# Side-chain replacements in a minibinder against a Symploca acyl carrier protein

The target was an acyl carrier protein from an unclassified Symploca.

Target sequence: MEIKATNTSILTESDRQKLLSMIRESVEDIEDIKNLDFDEETSLRGLPGFDSLKMLKFLSKVEMEFFITLGLESLLHIHTLADLYAAVAKAQEEALARQSSRA

Starting binder: SSPLTPEQRERIERILADPEKRREVTRELIDMGPPFGEYLRERGISVDEVTLETIDAYLEEQARRGEPPYPSPQLFYMAILHIAQ

A model of the two together, with the target as the first chain:
Amino acid sequence: MEIKATNTSILTESDRQKLLSMIRESVEDIEDIKNLDFDEETSLRGLPGFDSLKMLKFLSKVEMEFFITLGLESLLHIHTLADLYAAVAKAQEEALARQSSRA
Amino acid sequence: SSPLTPEQRERIERILADPEKRREVTRELIDMGPPFGEYLRERGISVDEVTLETIDAYLEEQARRGEPPYPSPQLFYMAILHIAQ
Repeated sequence: MEIKATNTSILTESDRQKLLSMIRESVEDIEDIKNLDFDEETSLRGLPGFDSLKMLKFLSKVEMEFFITLGLESLLHIHTLADLYAAVAKAQEEALARQSSRA
Repeated sequence: SSPLTPEQRERIERILADPEKRREVTRELIDMGPPFGEYLRERGISVDEVTLETIDAYLEEQARRGEPPYPSPQLFYMAILHIAQ
């Protein structure tokens, strides 16, 4: 199925799986959640044990793993897993575009 | 420029004025951003001496050196406010 590019910021499957792995690691000590299937509508802020501080730490780890900057304003829009995917994809695309546009 | 309101900056200054909170916050910031720990060590700044000015200077230096600030300043400052809750 080729209907995957609904916007210009789409993560690869490998990148999506990396983000899922990082979420599972962040909730690893909460037994009931670590085996949970996440879908794109899953609320990140609604996950048990995923309070504001944990979310901030998680997002900083994402910045490090993907070599991107998310910024607080972008984080105001991250509520679901889909929002996270979009934010990371957009940040990666911006970084690549800057590299490609040699002055 | 700082991503914080004057009220948020004042609150962080108050948090870091408490020695126990200062140590707790500083340890969490080092865990969150290991290069911050390296910055402190290079300048001989102990965890007991960290101020908001110290944190500002670290983030400004990262930005000035052309390195991406890590963690981004907004996440770094907001973590302080949440740790102190």

All structures and binding outcomes here were predicted computationally, and none was measured experimentally.

## Mutant 1

The first mutant combined G33S, G66Q, L75F and M78Q. The loop glycines had no lasting target contacts, while in helix 5, Leu75 lay against target Leu59, Ser60, Glu63 and Leu75, and Met78 against target Leu72. With these replacements, predicted engagement was enhanced, and the mutant became the parent for subsequent changes.

Phe75 additionally reached target Leu56, Gly71 and Leu72, and Gln78 added target Leu56, although binder Met32 left target Ser60. Ser33 and Gln66 stayed out of the interface, so the gain probably arose in helix 5, though no replacement was isolated.

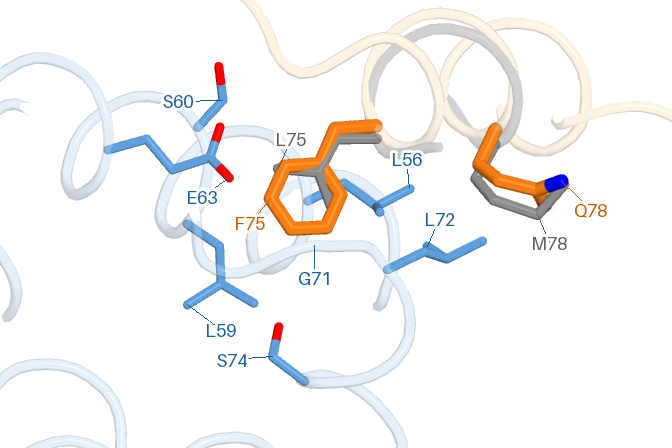
L75F and M78Q, with old side chains in gray, new ones in orange, and target residues including Leu56, Leu59 and Leu72 in blue. Each close-up shows one of several predicted models, with close polar atoms joined by dashes; the text goes by what most predictions agree on, which may be fewer bonds.

## Mutant 2

Next came E28K, E67D, Q74E and F75L. Binder Glu28 had formed a salt bridge with target Lys57, Glu67 had no regular partner, Gln74 touched target Leu72, and Phe75 covered the target's leucine patch. Owing to these replacements, the modelled complex weakened greatly, and the parent was kept.

No reliable binding mode emerged. Placing a lysine opposite target Lys57 plausibly turned attraction into repulsion, but the other replacements may have contributed.

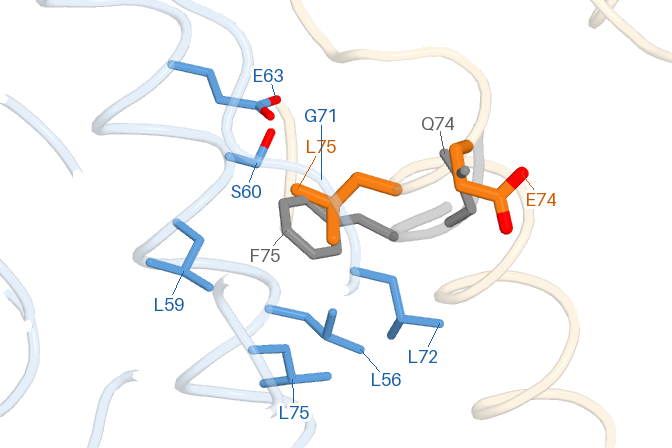
F75L and Q74E, with target Leu56, Leu59, Glu63 and Leu72.

## Mutant 3

A79K replaced a helix 5 alanine that only grazed target Leu53 and Leu56. This variant was predicted to bind far worse and was dropped.

The binder could not be placed with confidence. A long, charged side chain probably found neither room nor adequate solvation beside those leucines.

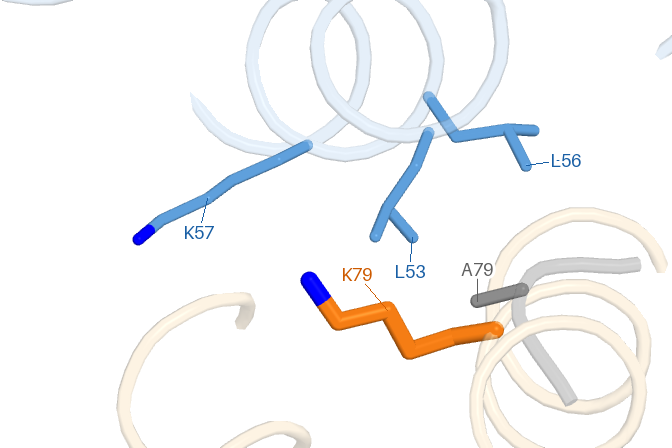
A79K, with target Leu53, Leu56 and Lys57.

## Mutant 4

H82N changed a helix 5 histidine that hydrogen-bonded to target Ser52 and rested against target Leu56. With H82N, the binder's predicted hold tightened, and this became the parent.

Asn82 kept the hydrogen bond and leaned on target Leu53 instead. Farther off, binder Pro68 left target Phe67, and both Pro68 and Pro69 gained backbone hydrogen bonds to target Thr69. The smaller polar side chain may have let the binder settle more favorably.

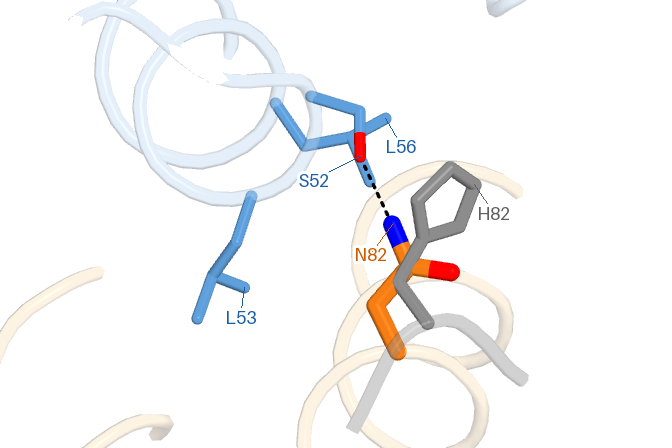
H82N, with target Ser52, Leu53 and Leu56.

## Mutant 5

D31E was paired with S72L. Asp31, in helix 2, had formed salt bridges with target Lys57 and Lys61, while loop residue Ser72 hydrogen-bonded to target Glu63 and the backbone of target Gly71. Once the binder took on both, its expected engagement was severely impaired, so the parent stood.

The pose was uncertain. Leucine cannot reproduce the hydrogen bonds of a serine hydroxyl, which made S72L the likelier cause, although the longer acid at position 31 might also have fitted poorly.

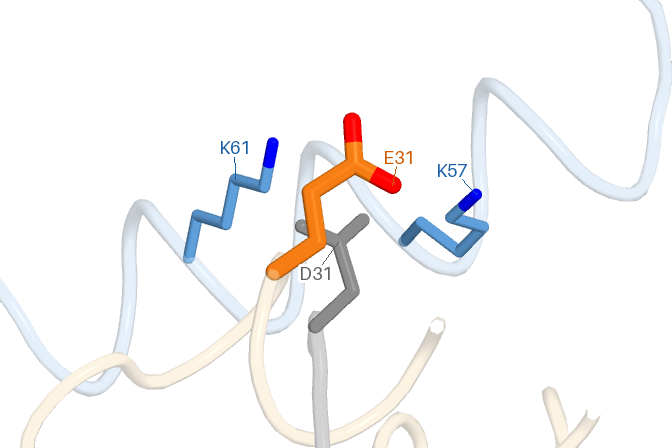
D31E, with target Lys57 and Lys61.

## Mutant 6

This mutant carried D31A, P68A, Q74R and N82D. Binder Asp31 had paired with target Lys57 and Lys61, Pro68 met target Thr69 and Arg98, Gln74 touched target Leu72, and Asn82 engaged target Ser52 and Leu53. The replacements greatly weakened the computed complex and were discarded.

There was no dependable pose to inspect. Losing the Asp31 charge or loosening the proline-rich loop could have mattered, but the effects could not be separated.

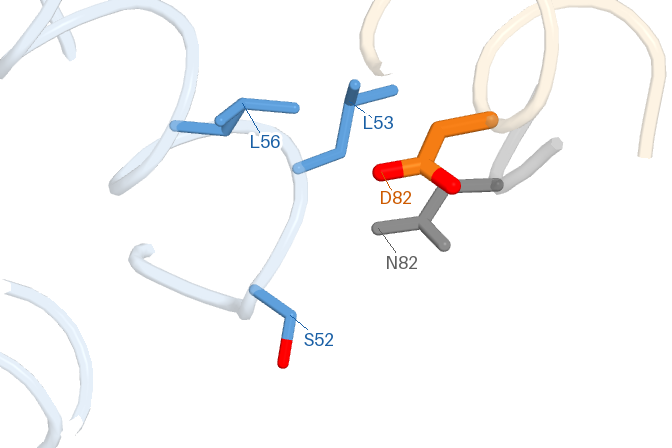
N82D, with target Ser52, Leu53 and Leu56.

## Mutant 7

M32V and I83G altered Met32 in helix 2, which lay on target Lys57, and Ile83 in helix 5, which lay on target Leu53. For this variant, predicted binding was much worse, and the parent remained.

No convincing arrangement was found. Both replacements removed nonpolar surface and introduced poorer helix formers, so packing and helix stability may both have suffered.

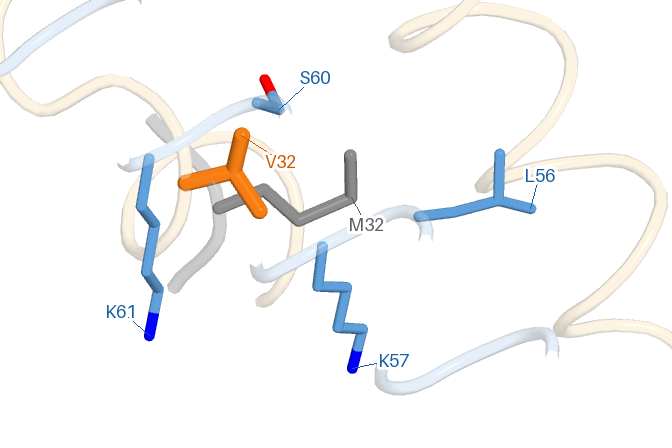
M32V, with target Leu56, Lys57, Ser60 and Lys61.

## Mutant 8

M32W came with Y70V. Binder Met32 had touched target Lys57, and loop residue Tyr70 had nestled against target Met64, Phe67 and Ile68. With this pair, the modelled hold loosened, and neither was retained.

Trp32 hydrogen-bonded to the backbone of target Lys57 and reached target Ser60, but Val70 had no persistent contact. The binder also lost its salt bridge to target Lys61 and its backbone bonds to target Thr69, although Pro68 regained target Phe67. Removing the tyrosine ring probably unseated the loop, though the bulky tryptophan could also have shifted the binder.

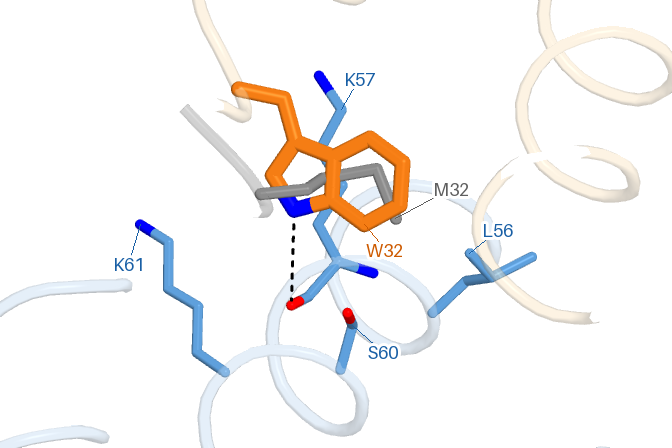
M32W, with target Leu56, Lys57, Ser60 and Lys61.

## Mutant 9

Q74S and N82E both fell in helix 5, where Gln74 touched target Leu72 and Asn82 engaged target Ser52 and Leu53. On taking these on, the binder showed enhanced predicted engagement and became the parent.

Ser74 and Glu82 kept the same partners. Binder Tyr70 gained a hydrogen bond to the backbone of target Ile68, while Asp31 lost its bridge to target Lys61 and Pro68 left target Thr69. These exchanges did not clearly explain the gain, and neither replacement could be credited alone.

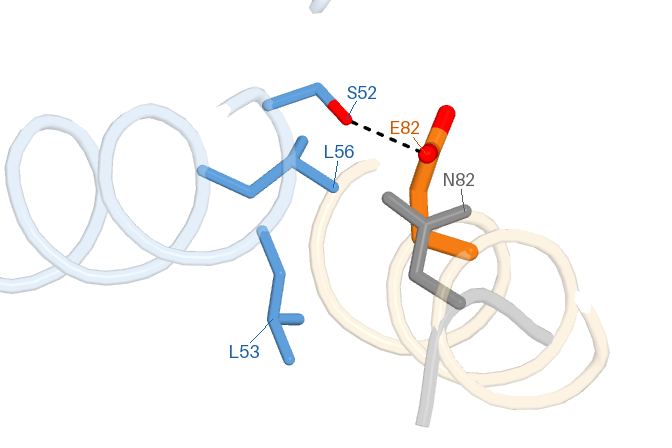
N82E, with target Ser52, Leu53 and Leu56.

## Mutant 10

Q78A shortened a helix 5 glutamine lying across target Leu56 and Leu72. Owing to Q78A, the predicted complex weakened, so Gln78 stayed.

Ala78 still touched both leucines. Some packing appeared elsewhere, but binder Tyr70 lost its hydrogen bond to target Ile68. Perhaps a methyl group covered the leucines less fully than the longer glutamine had.

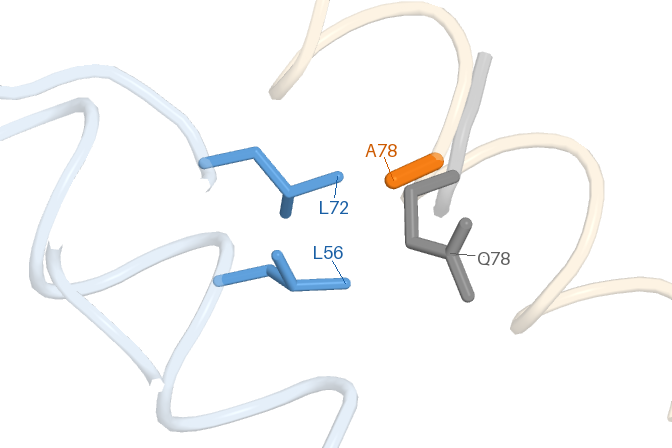
Q78A, with target Leu56 and Leu72.

## Mutant 11

F75L, now on its own, restored the starting residue where binder Phe75 contacted target Leu56, Leu59, Ser60, Glu63, Gly71 and Leu72. The variant was computed to bind better and became the parent.

Binder Leu75 retained target Leu59, Ser60, Gly71 and Leu72. In the loop, Glu67 gained salt bridges to target Arg98 and Arg102, and Pro68 met target Ile68 as Tyr70 lost its bond there. The smaller side chain may have allowed a better seating of the loop. In hindsight, F75L alone was unlikely to explain mutant 2, and mutant 1 need not have owed its gain to phenylalanine.

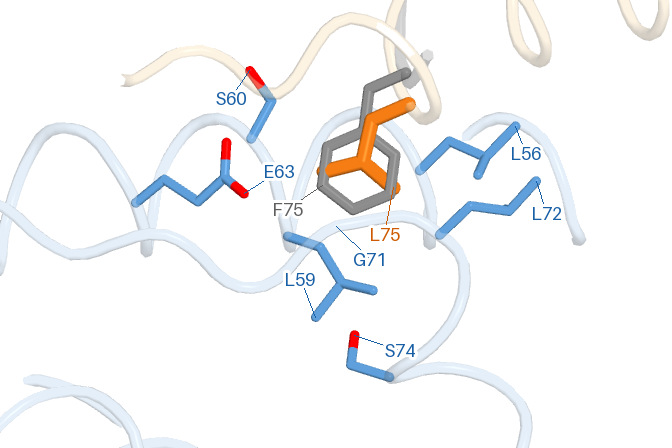
F75L, with target Leu59, Ser60, Gly71 and Leu72.

## Mutant 12

M32P, V47F, E67S and P71I were made together. Binder Met32 now lay across target Leu56, Lys57 and Ser60, and Glu67 paired with target Arg98 and Arg102. Val47 had no stable contact, and Pro71 only brushed target Ser60 and Glu63. With this set, the predicted hold loosened sharply, and the parent was kept.

Pro32 retained only target Lys57, Ser67 scarcely reached target Arg98, Ile71 met target Ser60, and Phe47 remained unengaged. The backbone bond to target Thr69 also disappeared. A proline in helix 2 and the lost salt bridges were both plausible causes.

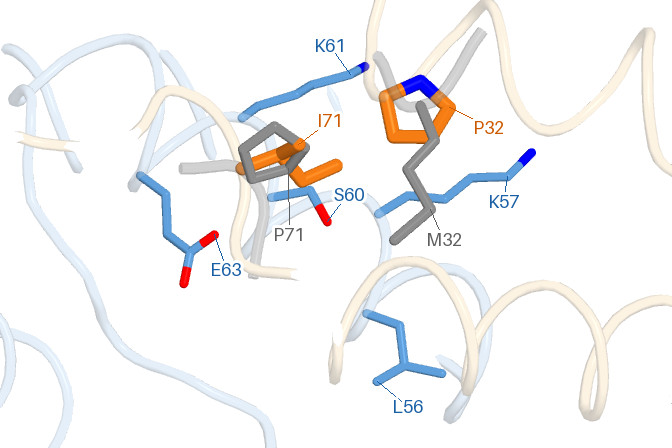
M32P and P71I, with target Leu56, Lys57, Ser60 and Glu63.

## Mutant 13

P68M replaced a loop proline resting against target Phe67, Ile68 and Ala95. With methionine there, the binder's expected engagement was impaired, and the proline stayed.

Met68 found no consistent partner, and neighboring Glu67 lost its bridge to target Arg98. The proline ring probably both supplied compact packing and held the loop in shape.

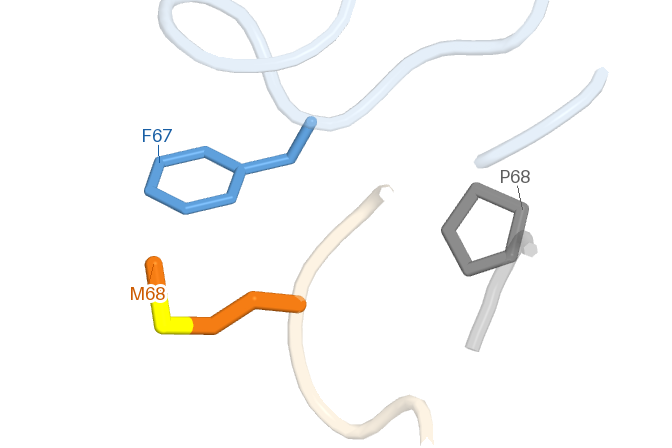
P68M, with target Phe67 and the old binder superimposed on the new pose.

## Mutant 14

This mutant combined E28M, M32F, P69T and E82R. Binder Glu28 had paired with target Lys57, Met32 covered target Leu56, Lys57 and Ser60, the Pro69 backbone bonded to target Thr69, and Glu82 touched target Leu56. Through these replacements, the modelled complex weakened greatly, and none was kept.

The binder's position was unresolved. Removing acids and adding arginine near a lysine-bearing target helix may have been unfavorable, though altered packing or loop geometry could also have been responsible.

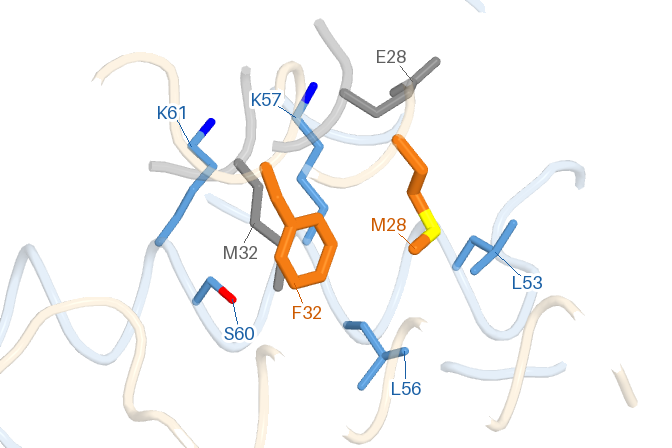
M32F and E28M, with target Leu53, Leu56, Lys57 and Lys61.

## Mutant 15

E28K was tried with L75M. Binder Glu28 had bridged to target Lys57, and binder Leu75 sat against target Leu59, Ser60, Gly71 and Leu72. For this variant, computed binding was far worse, leaving the parent in place.

No trustworthy pose resulted. The shared charge reversal in this mutant and mutant 2 pointed to repulsion from target Lys57, although E28K was never tested alone.

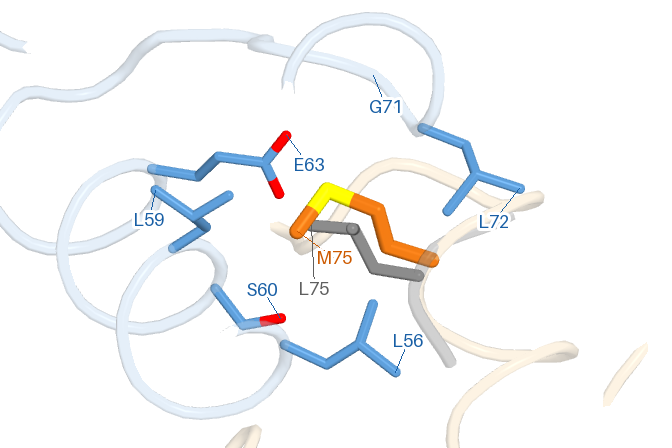
L75M, with target Leu59, Ser60, Gly71 and Leu72.

## Mutant 16

M32G removed the helix 2 side chain that spanned target Leu56, Lys57 and Ser60. With M32G, the predicted hold loosened drastically, and methionine was retained.

Gly32 merely skimmed target Lys57, Ser60, Lys61 and Met64, and new packing against target Thr69 and Glu63 elsewhere did not compensate. The likely cost was lost nonpolar coverage, perhaps compounded by a more flexible helix.

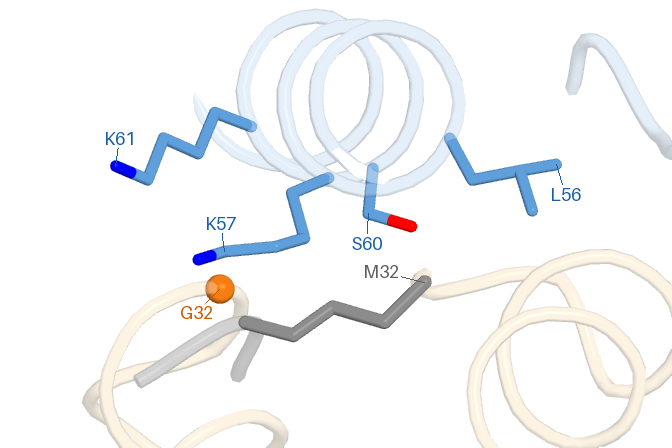
M32G, with target Leu56, Lys57, Ser60 and Lys61.

## Mutant 17

S74W replaced a helix 5 serine that touched target Leu72 and hydrogen-bonded to its backbone. When the binder took on S74W, its predicted engagement was severely impaired, and the parent stood.

Trp74 lay against target Gly71 and Leu72 without that hydrogen bond. The binder also lost its bonds to target Thr69 and Gly71 and its contact with target Ala95. The large ring probably displaced the adjoining loop.

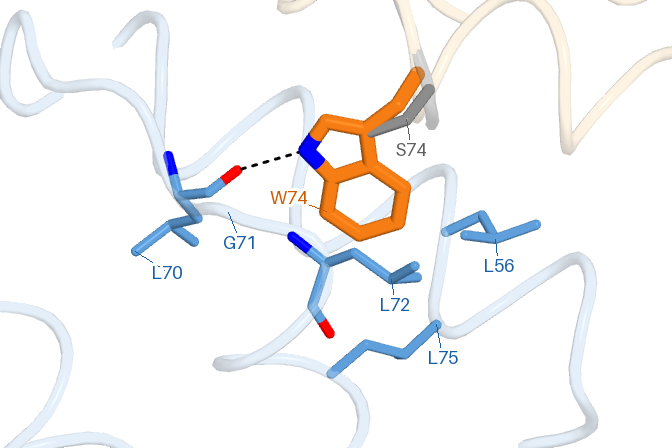
S74W, with target Leu70, Gly71, Leu72 and Leu75.

## What the target wanted from a binder

The best design was mutant 11, which had a confidently modelled interface and was predicted to bind far better than the start. It carried G33S, G66Q, Q74S, M78Q and H82E.

Final binder: SSPLTPEQRERIERILADPEKRREVTRELIDMSPPFGEYLRERGISVDEVTLETIDAYLEEQARRQEPPYPSPSLFYQAILEIAQ

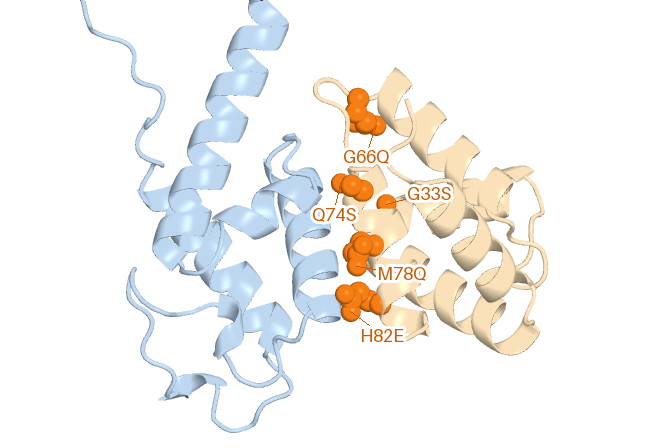
The final complex, with the target in pale blue, the binder in pale orange, and side chains differing from the start as orange spheres.

The predictions favored moderately sized side chains on helix 5 against the target's leucines: leucine at binder position 75, glutamine over alanine at 78, a small residue at 79 and isoleucine at 83. Serine suited position 74. At 82, asparagine outperformed histidine, and glutamate did well alongside Ser74.

Around that patch, they favored acids facing the target's basic residues, with binder Glu28 and Asp31 opposite the target's Lys57 and Lys61 region, and Glu67 opposite target Arg98 and Arg102. Flexible, nonpolar Met32 covered the target helix. In the binder loop, Pro68 and aromatic Tyr70 supplied packing around target Phe67, while Ser72 and the Pro69 backbone supplied hydrogen bonds.

Single replacements argued most strongly against lysine at binder position 79, glycine at 32 and tryptophan at 74, and also against methionine at 68. Combined replacements suggested, less directly, avoiding positive charge at 28 or 82 and preserving the side chains of Tyr70, Ser72 and Ile83.